This tutorial works on a sulfotransferase family 2 domain-containing protein from Verrucomicrobium.

Target sequence: MVYPNPQIYDHLRAIFVHVPKCAGTSIENALKESQDRVVGGHTTALGYRRAFPEKFRDYFKFAIVRHPADRLVSAFNYLRERPTNPALNNQIVHEAKDFRSFVVKLAESEDLLMKIVHLMPQHCFVCDPTMKILVDKIFRFEAMTMTWTQLCRRYALNGTPLPKRNASSHAPWQDCYDPASLQLVASLYQKDFALFGYSPVTLTSPMPSD

Starting binder sequence: MFGRMSYKSLYIMIEKGNIRREFEIYIFEKSKRALIKIFDIKNGKVKSKTLEIKEKNLKKILKRIFKIIKS

The predicted pose of the binder on its target:
Amino acid sequence: MVYPNPQIYDHLRAIFVHVPKCAGTSIENALKESQDRVVGGHTTALGYRRAFPEKFRDYFKFAIVRHPADRLVSAFNYLRERPTNPALNNQIVHEAKDFRSFVVKLAESEDLLMKIVHLMPQHCFVCDPTMKILVDKIFRFEAMTMTWTQLCRRYALNGTPLPKRNASSHAPWQDCYDPASLQLVASLYQKDFALFGYSPVTLTSPMPSD
Amino acid sequence: MFGRMSYKSLYIMIEKGNIRREFEIYIFEKSKRALIKIFDIKNGKVKSKTLEIKEKNLKKILKRIFKIIKS
């Protein structure tokens, strides 16, 4: 079966590896040709290499990554707002009482990380399973102004405004965690924290709690 | 020092002529399961299959993969 190519931009000679919950739809809308539609999908870098090896070799490949604990909150909200659907595999999200209980359930069934695309560790999209990075540039969700400036400079899109994002998702993700759930997320997404240089989630300082 | 990793992984690629078979293997020691993603790439077409097995059965699967490599 040939993979679809929703994020291959031949006019830019670019491949955007769309990591879920990292503002990918906004980037796709800004990079597509005006007559095109944004087509959903989260094809991995390996998936693009398998289906389109020459384009993968020759095109500029990039992705956007996000703080793993922040991204997990975004994924939970996204999946919970939608009815239970086999295509989303979101039953675990609906069975959970709240976000913290969801994190506990997820930690008990770690294999779900590789079965639910919106929960998959980000390294799965940009690396092979040995953790070799397969893309040319990894941008940070937390630095979107810089990301967009660099993309505009590369593709001569000067004057194009920063893509608008849906809903204020900048509610403090830290408020969703307690120390126990924070430790579980740090363990579940340990490879993402290490690979992308995000700081391990820090528990509250012991000194203030004395 | 980081805590215990949630899963371990193996990546195996077997290539002969214009036919390539790739295995992405994830091992979840806490749940005692393994997930094996298999990709057959031939003439620009990709077919995929995913197997979920108990971790204890992984050795048998790996032996089958090694027989393919030796043949």
């Amino acid at each position: 079966m040939v993979y679809p190519n929703p994020q291959i931009y031949d006019h830019l000679r670019a491949i955007f590896v769309h990591v879920p919950k990292c503002a990918g739809t906004s980037i796709e809308n800004a990079l597509k040709e005006s007559q095109d539609r944004v087509v959903g999908g989260h094809t991995t870098a390996l998936g693009y290499r398998r289906a389109f090896p020459e384009k993968f070799r020759d095109y500029f490949k990039f992705a956007i990554v996000r703080h793993p604990a922040d991204r997990l909150v975004s994924a939970f909200n996204y999946l919970r707002e939608r009815p239970t659907n086999p295509a989303l595999n979101n039953q675990i999200v609906h069975e959970a009482k709240d976000f913290r209980s969801f994190v506990v359930k997820l930690a008990e069934s770690e294999d779900l990380l590789m079965k639910i695309v919106h929960l998959m560790p980000q390294h799965c999209f940009v690396c092979d399973p040995t953790m070799k990075i397969l893309v040319d540039k990894i941008f940070r969700f937390e630095a979107m102004t810089m990301t967009w400036t660099q993309l505009c400079r590369r593709y001569a899109l000067n004057g194009t405004p920063l893509p608008k994002r849906n809903a204020s998702s900048h509610a403090p993700w830290q408020d969703c965690y307690d120390p126990a759930s924070l430790q579980l997320v740090a363990s579940l997404y340990q490879k993402d924290f290490a690979l992308f240089g995000y700081s391990p989630v820090t528990l509250t300082s012991p000194m203030p709690s004395d | 020092m980081f805590g215990r990793m949630s899963y371990k992984s193996l990546y195996i690629m077997i290539e002969k002529g214009n036919i390539r078979r790739e295995f992405e293997i994830y091992i979840f020691e806490k749940s005692k399961r393994a997930l094996i993603k298999i990709f057959d790439i031939k003439n620009g077409k990709v077919k995929s299959k995913t197997l979920e097995i108990k971790e204890k059965n992984l050795k048998k699967i790996l032996k089958r993969i090694f027989k393919i490599i030796k043949s």

Nothing here was measured: the structures are computed, and each effect on binding was inferred by comparing how a structure prediction model rated the interfaces.

## E22D, Y26L and F28M

What E22D, Y26L and F28M produced together, where the target was concerned, was far weaker predicted binding. All three sit on the binder's second strand. E22 had paired its charge with target R50, Y26 had rested on target M114, and F28 had covered target E110, D111 and M114. The model could not settle on a docked arrangement for the variant, so its new contacts can't be read. Losing two aromatic rings may have hurt, but the mutations were not separated. The starting design was kept.

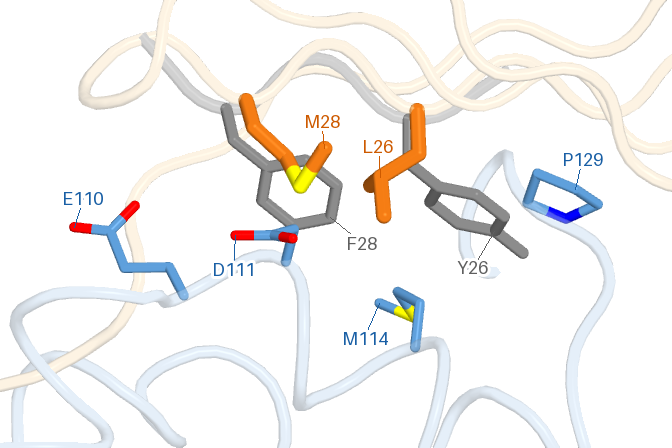
Binder mutations Y26L and F28M near target E110, D111, M114 and P129, with old side chains gray, new ones orange and target residues blue; the variant is laid onto the earlier pose. These views use one predicted model apiece and draw its polar contacts as dashes; the discussion ignores those that don't recur across predictions.

## F39L

Against the best design so far, the F39L variant was predicted to lose on affinity. F39, on the third strand, lay against target R50, and L39 still did. Elsewhere, binder Y7 lost its contact with target L113, V46 lost target A51, and binder K37 came near target R50, positive beside positive. Leucine is greasy but lacks an aromatic ring, which may be what R50 missed. F39 was retained.

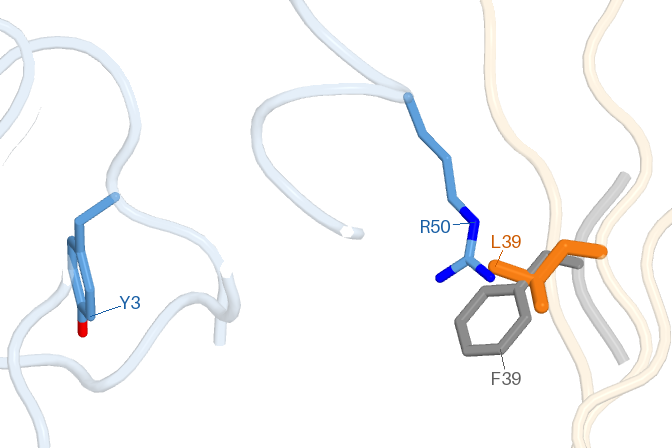
The F39L mutation beside target Y3 and R50.

## S31T

Benchmarked against the best design so far, the S31T variant was predicted to rank higher for binding. Position 31 is in a binder loop. S31 had only grazed target D111, while T31 lightly touched E108, S109, E110 and D111. Nearby, binder K30 formed a salt bridge with target E110, and R33 settled against target D111. Threonine's extra methyl group probably gave a little more surface to share. T31 was carried into every later variant.

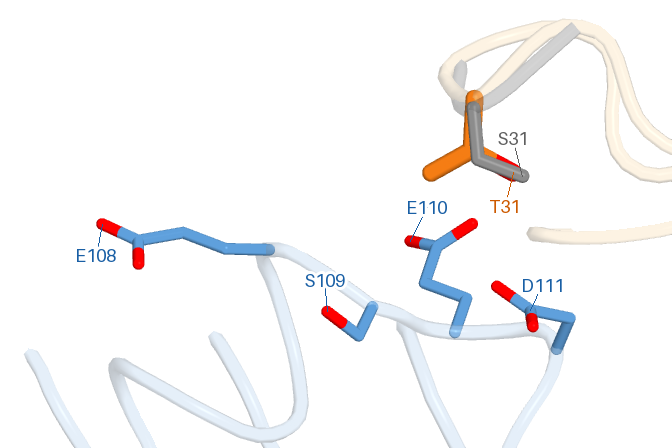
The S31T mutation near target E108, S109, E110 and D111.

## R4K, S9I and F39Y

It was R4K, S9I and F39Y whose consequences came next: predicted binding worsened. In the best design so far, the side chain of S9, on the first strand, hydrogen-bonded to the backbone of target P129. I9 could only make greasy contact with target P129 and K191. Y39 stayed against target R50, and K4 still brushed target S187. Binder Y11 also lost its hydrogen bond to target R49. Isoleucine's inability to replace serine's hydrogen bond is one likely cost, though the three mutations were never separated. All were dropped.

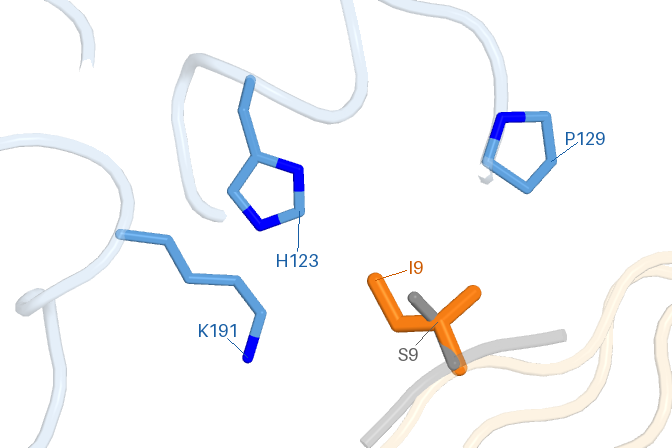
The S9I mutation near target H123, P129 and K191.

## Y26T

What Y26T produced, where the target was concerned, was far weaker predicted binding. This time position 26 changed alone. T26 still touched target M114, but two hydrogen bonds disappeared elsewhere: binder S9 to the backbone of target P129, and binder Y11 to target R49. Threonine is much smaller than tyrosine and has no ring, so it probably covered M114 less well. Y26 was kept.

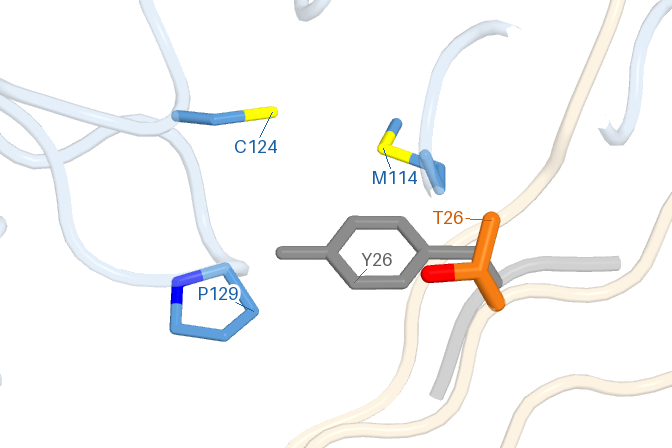
The Y26T mutation near target M114, C124 and P129.

## V46F

Against the best design so far, the V46F variant was predicted to lose on affinity. V46, on the fourth strand, touched target R50 and A51; F46 kept R50 but lost A51. The binder's K30 salt bridge with target E110 also went, as did contacts from R33 to target D111 and from I41 to target R50. A likely reading is that the bulkier ring fitted poorly here. V46 was restored.

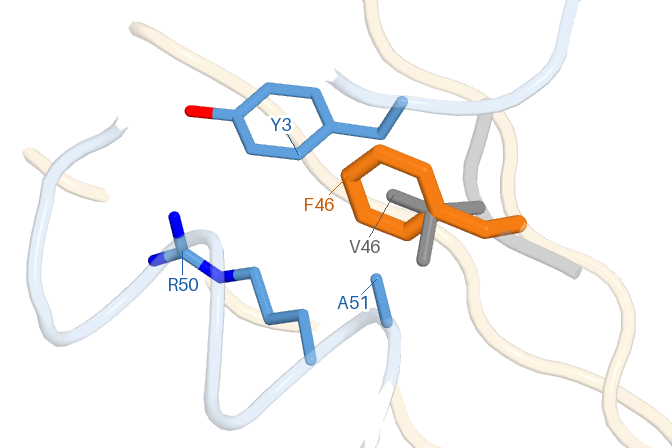
The V46F mutation beside target Y3, R50 and A51.

## F39E

Benchmarked against the best design so far, the F39E variant was predicted to rank far lower for binding. On paper the swap looks sensible, since a negative side chain faces a positive one, and E39 did form a salt bridge with target R50. The contacts listed don't explain the drop. Perhaps the charge pair repaid too little of what the greasy ring had supplied. F39 stayed.

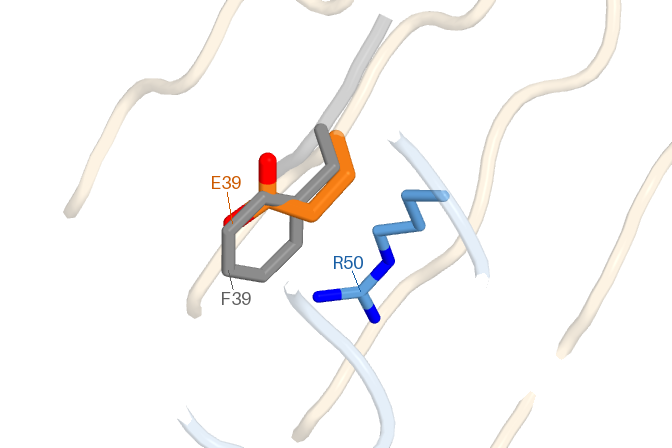
The F39E mutation facing target R50.

## F2L, S9T and Y26L

It was F2L, S9T and Y26L whose joint consequences were tested here: predicted binding worsened greatly. F2, in a binder loop, had rested on target P200, but L2 had no steady target contact. T9 lost the side-chain hydrogen bond to the backbone of target P129, while L26 remained on target M114. Binder Y7 also lost several neighbors, including target H123 and K191. Losing the ring at position 26 may again have mattered, but the blame can't be divided. None was kept.

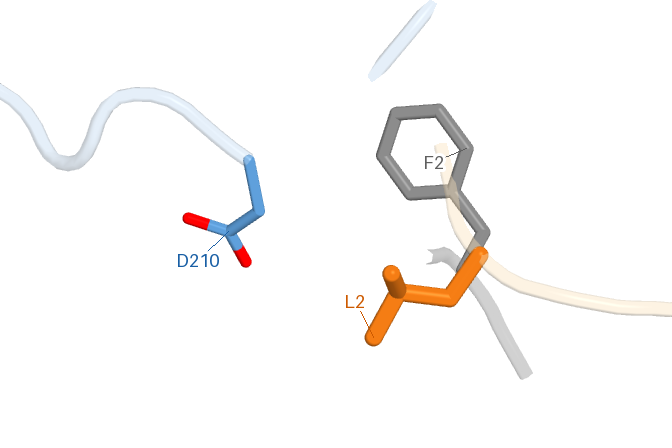
The F2L mutation near target D210, with the old binder laid onto the new pose.

## E52A

What E52A produced, where the target was concerned, was weaker predicted binding. E52, on the fourth strand, had a salt bridge with target K115, although it also sat near the like charge of target D111. A52 merely grazed K115. Alanine carries no charge, so losing that attraction probably outweighed any relief from D111. E52 was kept.

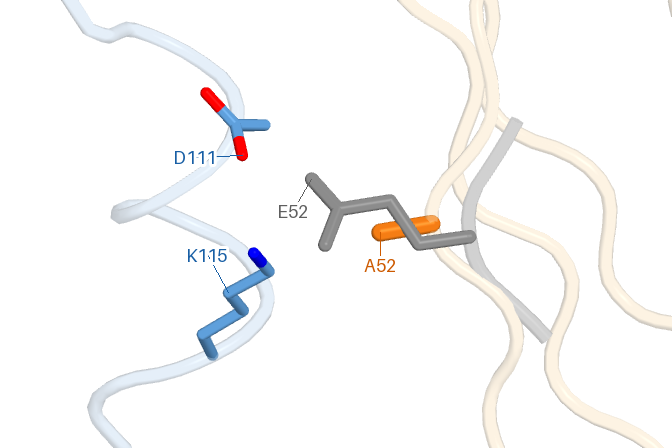
The E52A mutation near target D111 and K115.

## L10F, Y11F and E52D

Against the best design so far, the L10F, Y11F and E52D variant was predicted to tie on affinity. F10 grazed target P129 as L10 had. F11 lost tyrosine's hydrogen bond to target R49 but still lay against target L46, D128 and P129. D52 kept the salt bridge with target K115, as its negative charge would allow. Binder S9 gained a hydrogen bond to target K191, which may have offset some of the loss. With no gain, the earlier design stood.

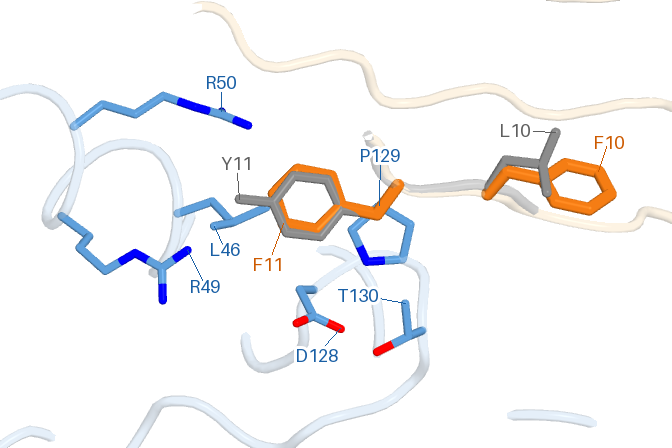
Mutations L10F and Y11F near target L46, R49, R50, D128, P129 and T130.

## Y26T, F28R and K30R

Benchmarked against the best design so far, the Y26T, F28R and K30R variant was predicted to rank far lower for binding. Before the change, Y26 and F28 covered target M114, F28 also reached target E110 and D111, and K30 paired with E110. No dependable docked arrangement emerged afterwards. Y26T had already been costly alone, so it probably contributed; the effect of F28R can't be singled out. The trio was discarded.

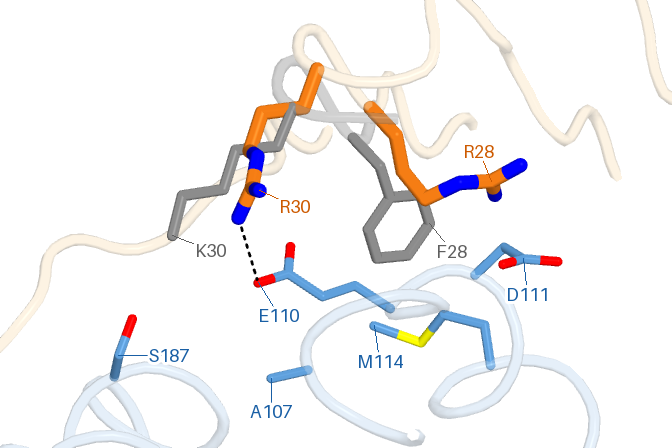
Mutations F28R and K30R near target A107, E110, D111, M114 and S187.

## Y7R, F28Y and I41D

It was Y7R, F28Y and I41D whose consequences followed: predicted binding worsened greatly. Y7, in a loop, had touched target M114, P121, H123 and K191 and hydrogen-bonded to H123. F28 had covered target E110, D111 and M114, and I41 had lain against target R50. The variant's pose was too uncertain to interpret. Arginine beside the positive K191 is a plausible problem, but not an isolated one. The best design was unchanged.

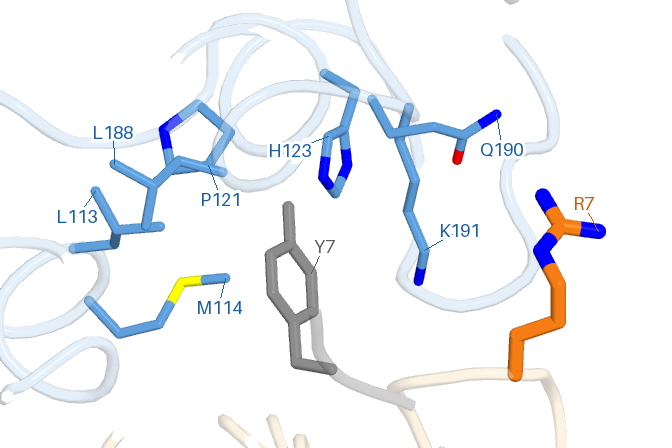
The Y7R mutation near target L113, M114, P121, H123, L188, Q190 and K191, laid onto the earlier pose.

## L10I

What L10I produced, where the target was concerned, was essentially unaltered predicted binding. Position 10, on the first strand, grazed target P129 before and after. Some loop contacts shifted: K30 and T31 touched target E110 and S109, while R33 let go of target D111. Leucine and isoleucine are alike in size and greasiness, which fits the tie. L10 remained.

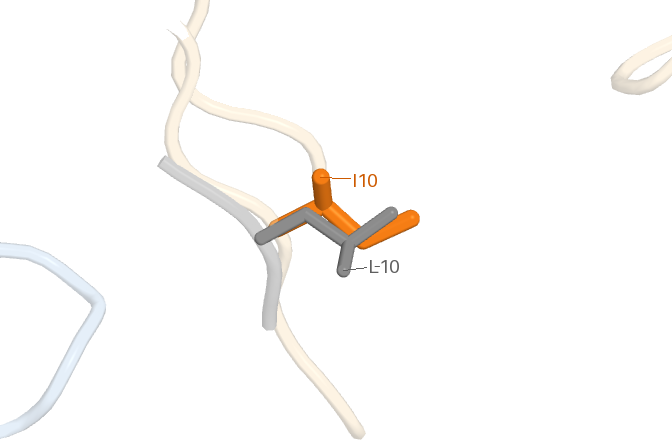
The L10I mutation, with no target residue close enough to be drawn.

## K30R

Against the best design so far, the K30R variant was predicted to tie on affinity. R30 kept the loop's salt bridge with target E110, and its side chain added a hydrogen bond to the backbone of target A107. Both residues are positive, which probably explains why the swap was tolerated. K30 was left in place.

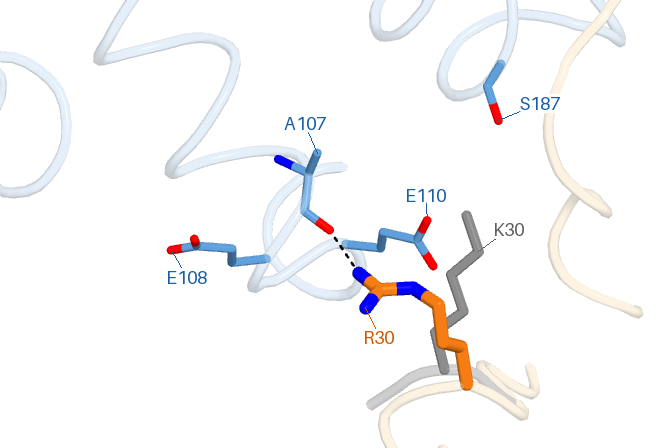
The K30R mutation near target A107, E108, E110 and S187.

## Y7R, E22K and V46L

Benchmarked against the best design so far, the Y7R, E22K and V46L variant was predicted to rank far lower for binding. Y7 had held its hydrogen bond to target H123, E22 its salt bridge with target R50, and V46 its contacts with target R50 and A51. Again the model gave no trustworthy pose. E22K would put positive against positive at R50, a likely penalty, though its share is unknown. All three were rejected.

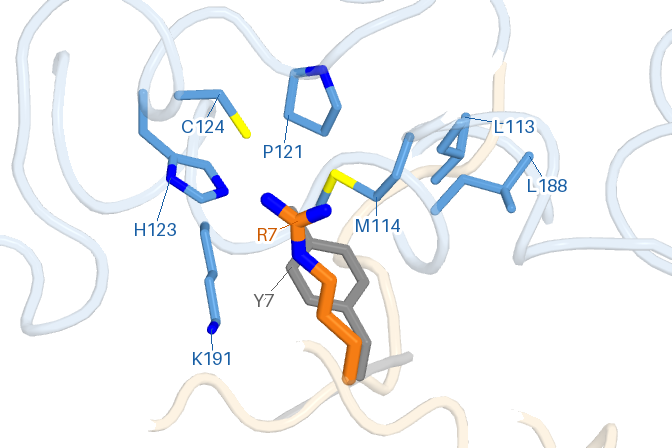
The Y7R mutation near target L113, M114, P121, H123, C124, L188 and K191, laid onto the earlier pose.

## Y26Q, L35F and I41R

It was Y26Q, L35F and I41R whose consequences were examined next: predicted binding worsened greatly. Y26 and L35 had both rested on target M114, and I41 on target R50. The docked arrangement became unreliable. Polar glutamine for an aromatic ring, and a positive charge near R50, are both plausible faults, but the test can't separate them. The best design stood.

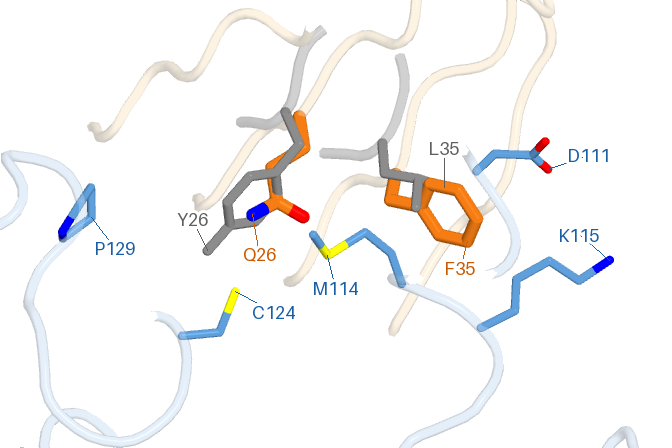
Mutations Y26Q and L35F near target D111, M114, K115, C124 and P129.

## I41M

What I41M produced, where the target was concerned, was essentially unaltered predicted binding. On the third strand, M41 lay against target R50 just as I41 had, and no other contact changed. Both side chains are uncharged and greasy, which probably accounts for the tie. I41 was kept.

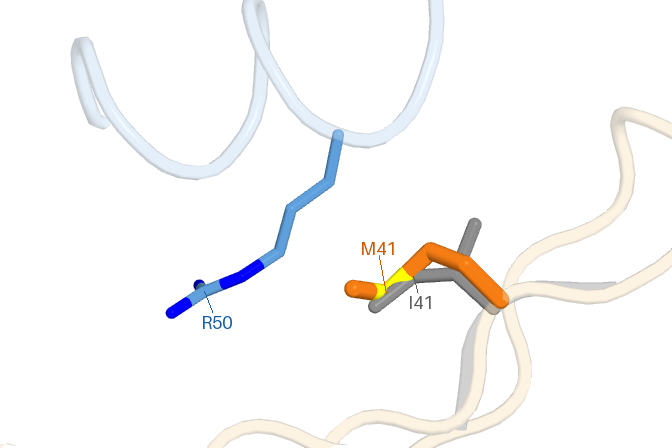
The I41M mutation beside target R50.

## S6A, L35I and K37F

Against the best design so far, the S6A, L35I and K37F variant was predicted to win on affinity. In the loop, A6 rested on target E110 and made a backbone-to-backbone hydrogen bond with target S187. On the third strand, I35 moved from target M114 to D111 and K115, while F37 covered M114, which K37 had only grazed. The K30 salt bridge with target E110 was lost. A greasy ring over M114 probably helped, but no single mutation can claim the gain. All three were adopted.

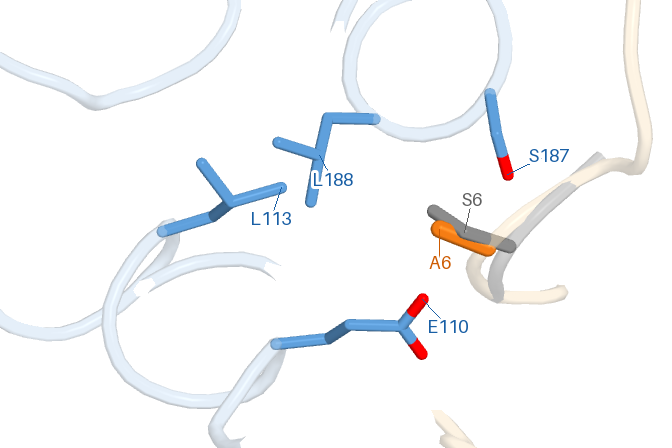
The S6A mutation near target E110, L113, S187 and L188.

## The best design

The overall best was this last variant, carrying S6A, S31T, L35I and K37F. It was predicted to bind better than the starting design.

Final binder sequence: MFGRMAYKSLYIMIEKGNIRREFEIYIFEKTKRAIIFIFDIKNGKVKSKTLEIKEKNLKKILKRIFKIIKS

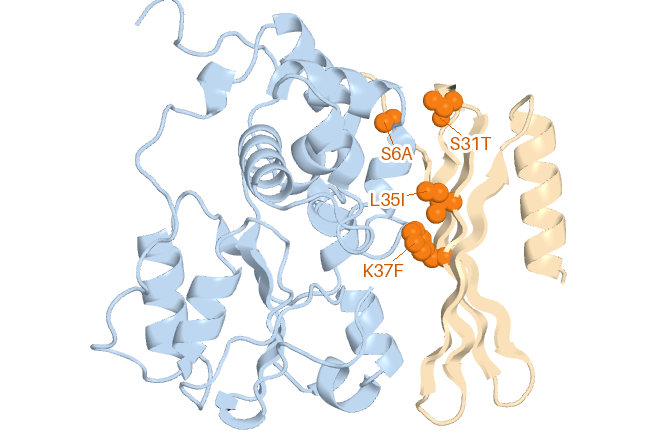
The whole final complex, with the target pale blue, the binder pale orange and the side chains changed from the start shown as orange spheres.

## What this target wants from a binder

The predictions favor a broad aromatic and greasy surface over target M114. Binder Y26 is the clearest case: threonine alone was very costly there, and every group that replaced Y26 also did badly. F28 and Y7 look important too, but they were changed only in groups. F37 came with the gain in the final group, so its credit is shared.

Around target R50, the predictions favor a phenylalanine at binder position 39, a compact greasy residue at 46, and isoleucine or methionine at 41. Adding a negative charge at 39 did not help, even with a salt bridge. E22 supplies a negative partner for R50, though its replacements were never tested alone.

Near target K115, a negative side chain at position 52 is favored: alanine was worse, while aspartate was tolerated within a group. In the loop facing target E108 to D111, threonine at 31 is favored over serine, and position 30 accepts lysine or arginine. The salt bridge from 30 to E110 seems dispensable, since the final design improved without it.

The edge at position 10 appears forgiving. What to avoid, on these predictions, is shrinking Y26, enlarging V46, or trading F39 for leucine or glutamate. Positive charges near R50 or K191 are also suspect, but they appeared only in mixed variants.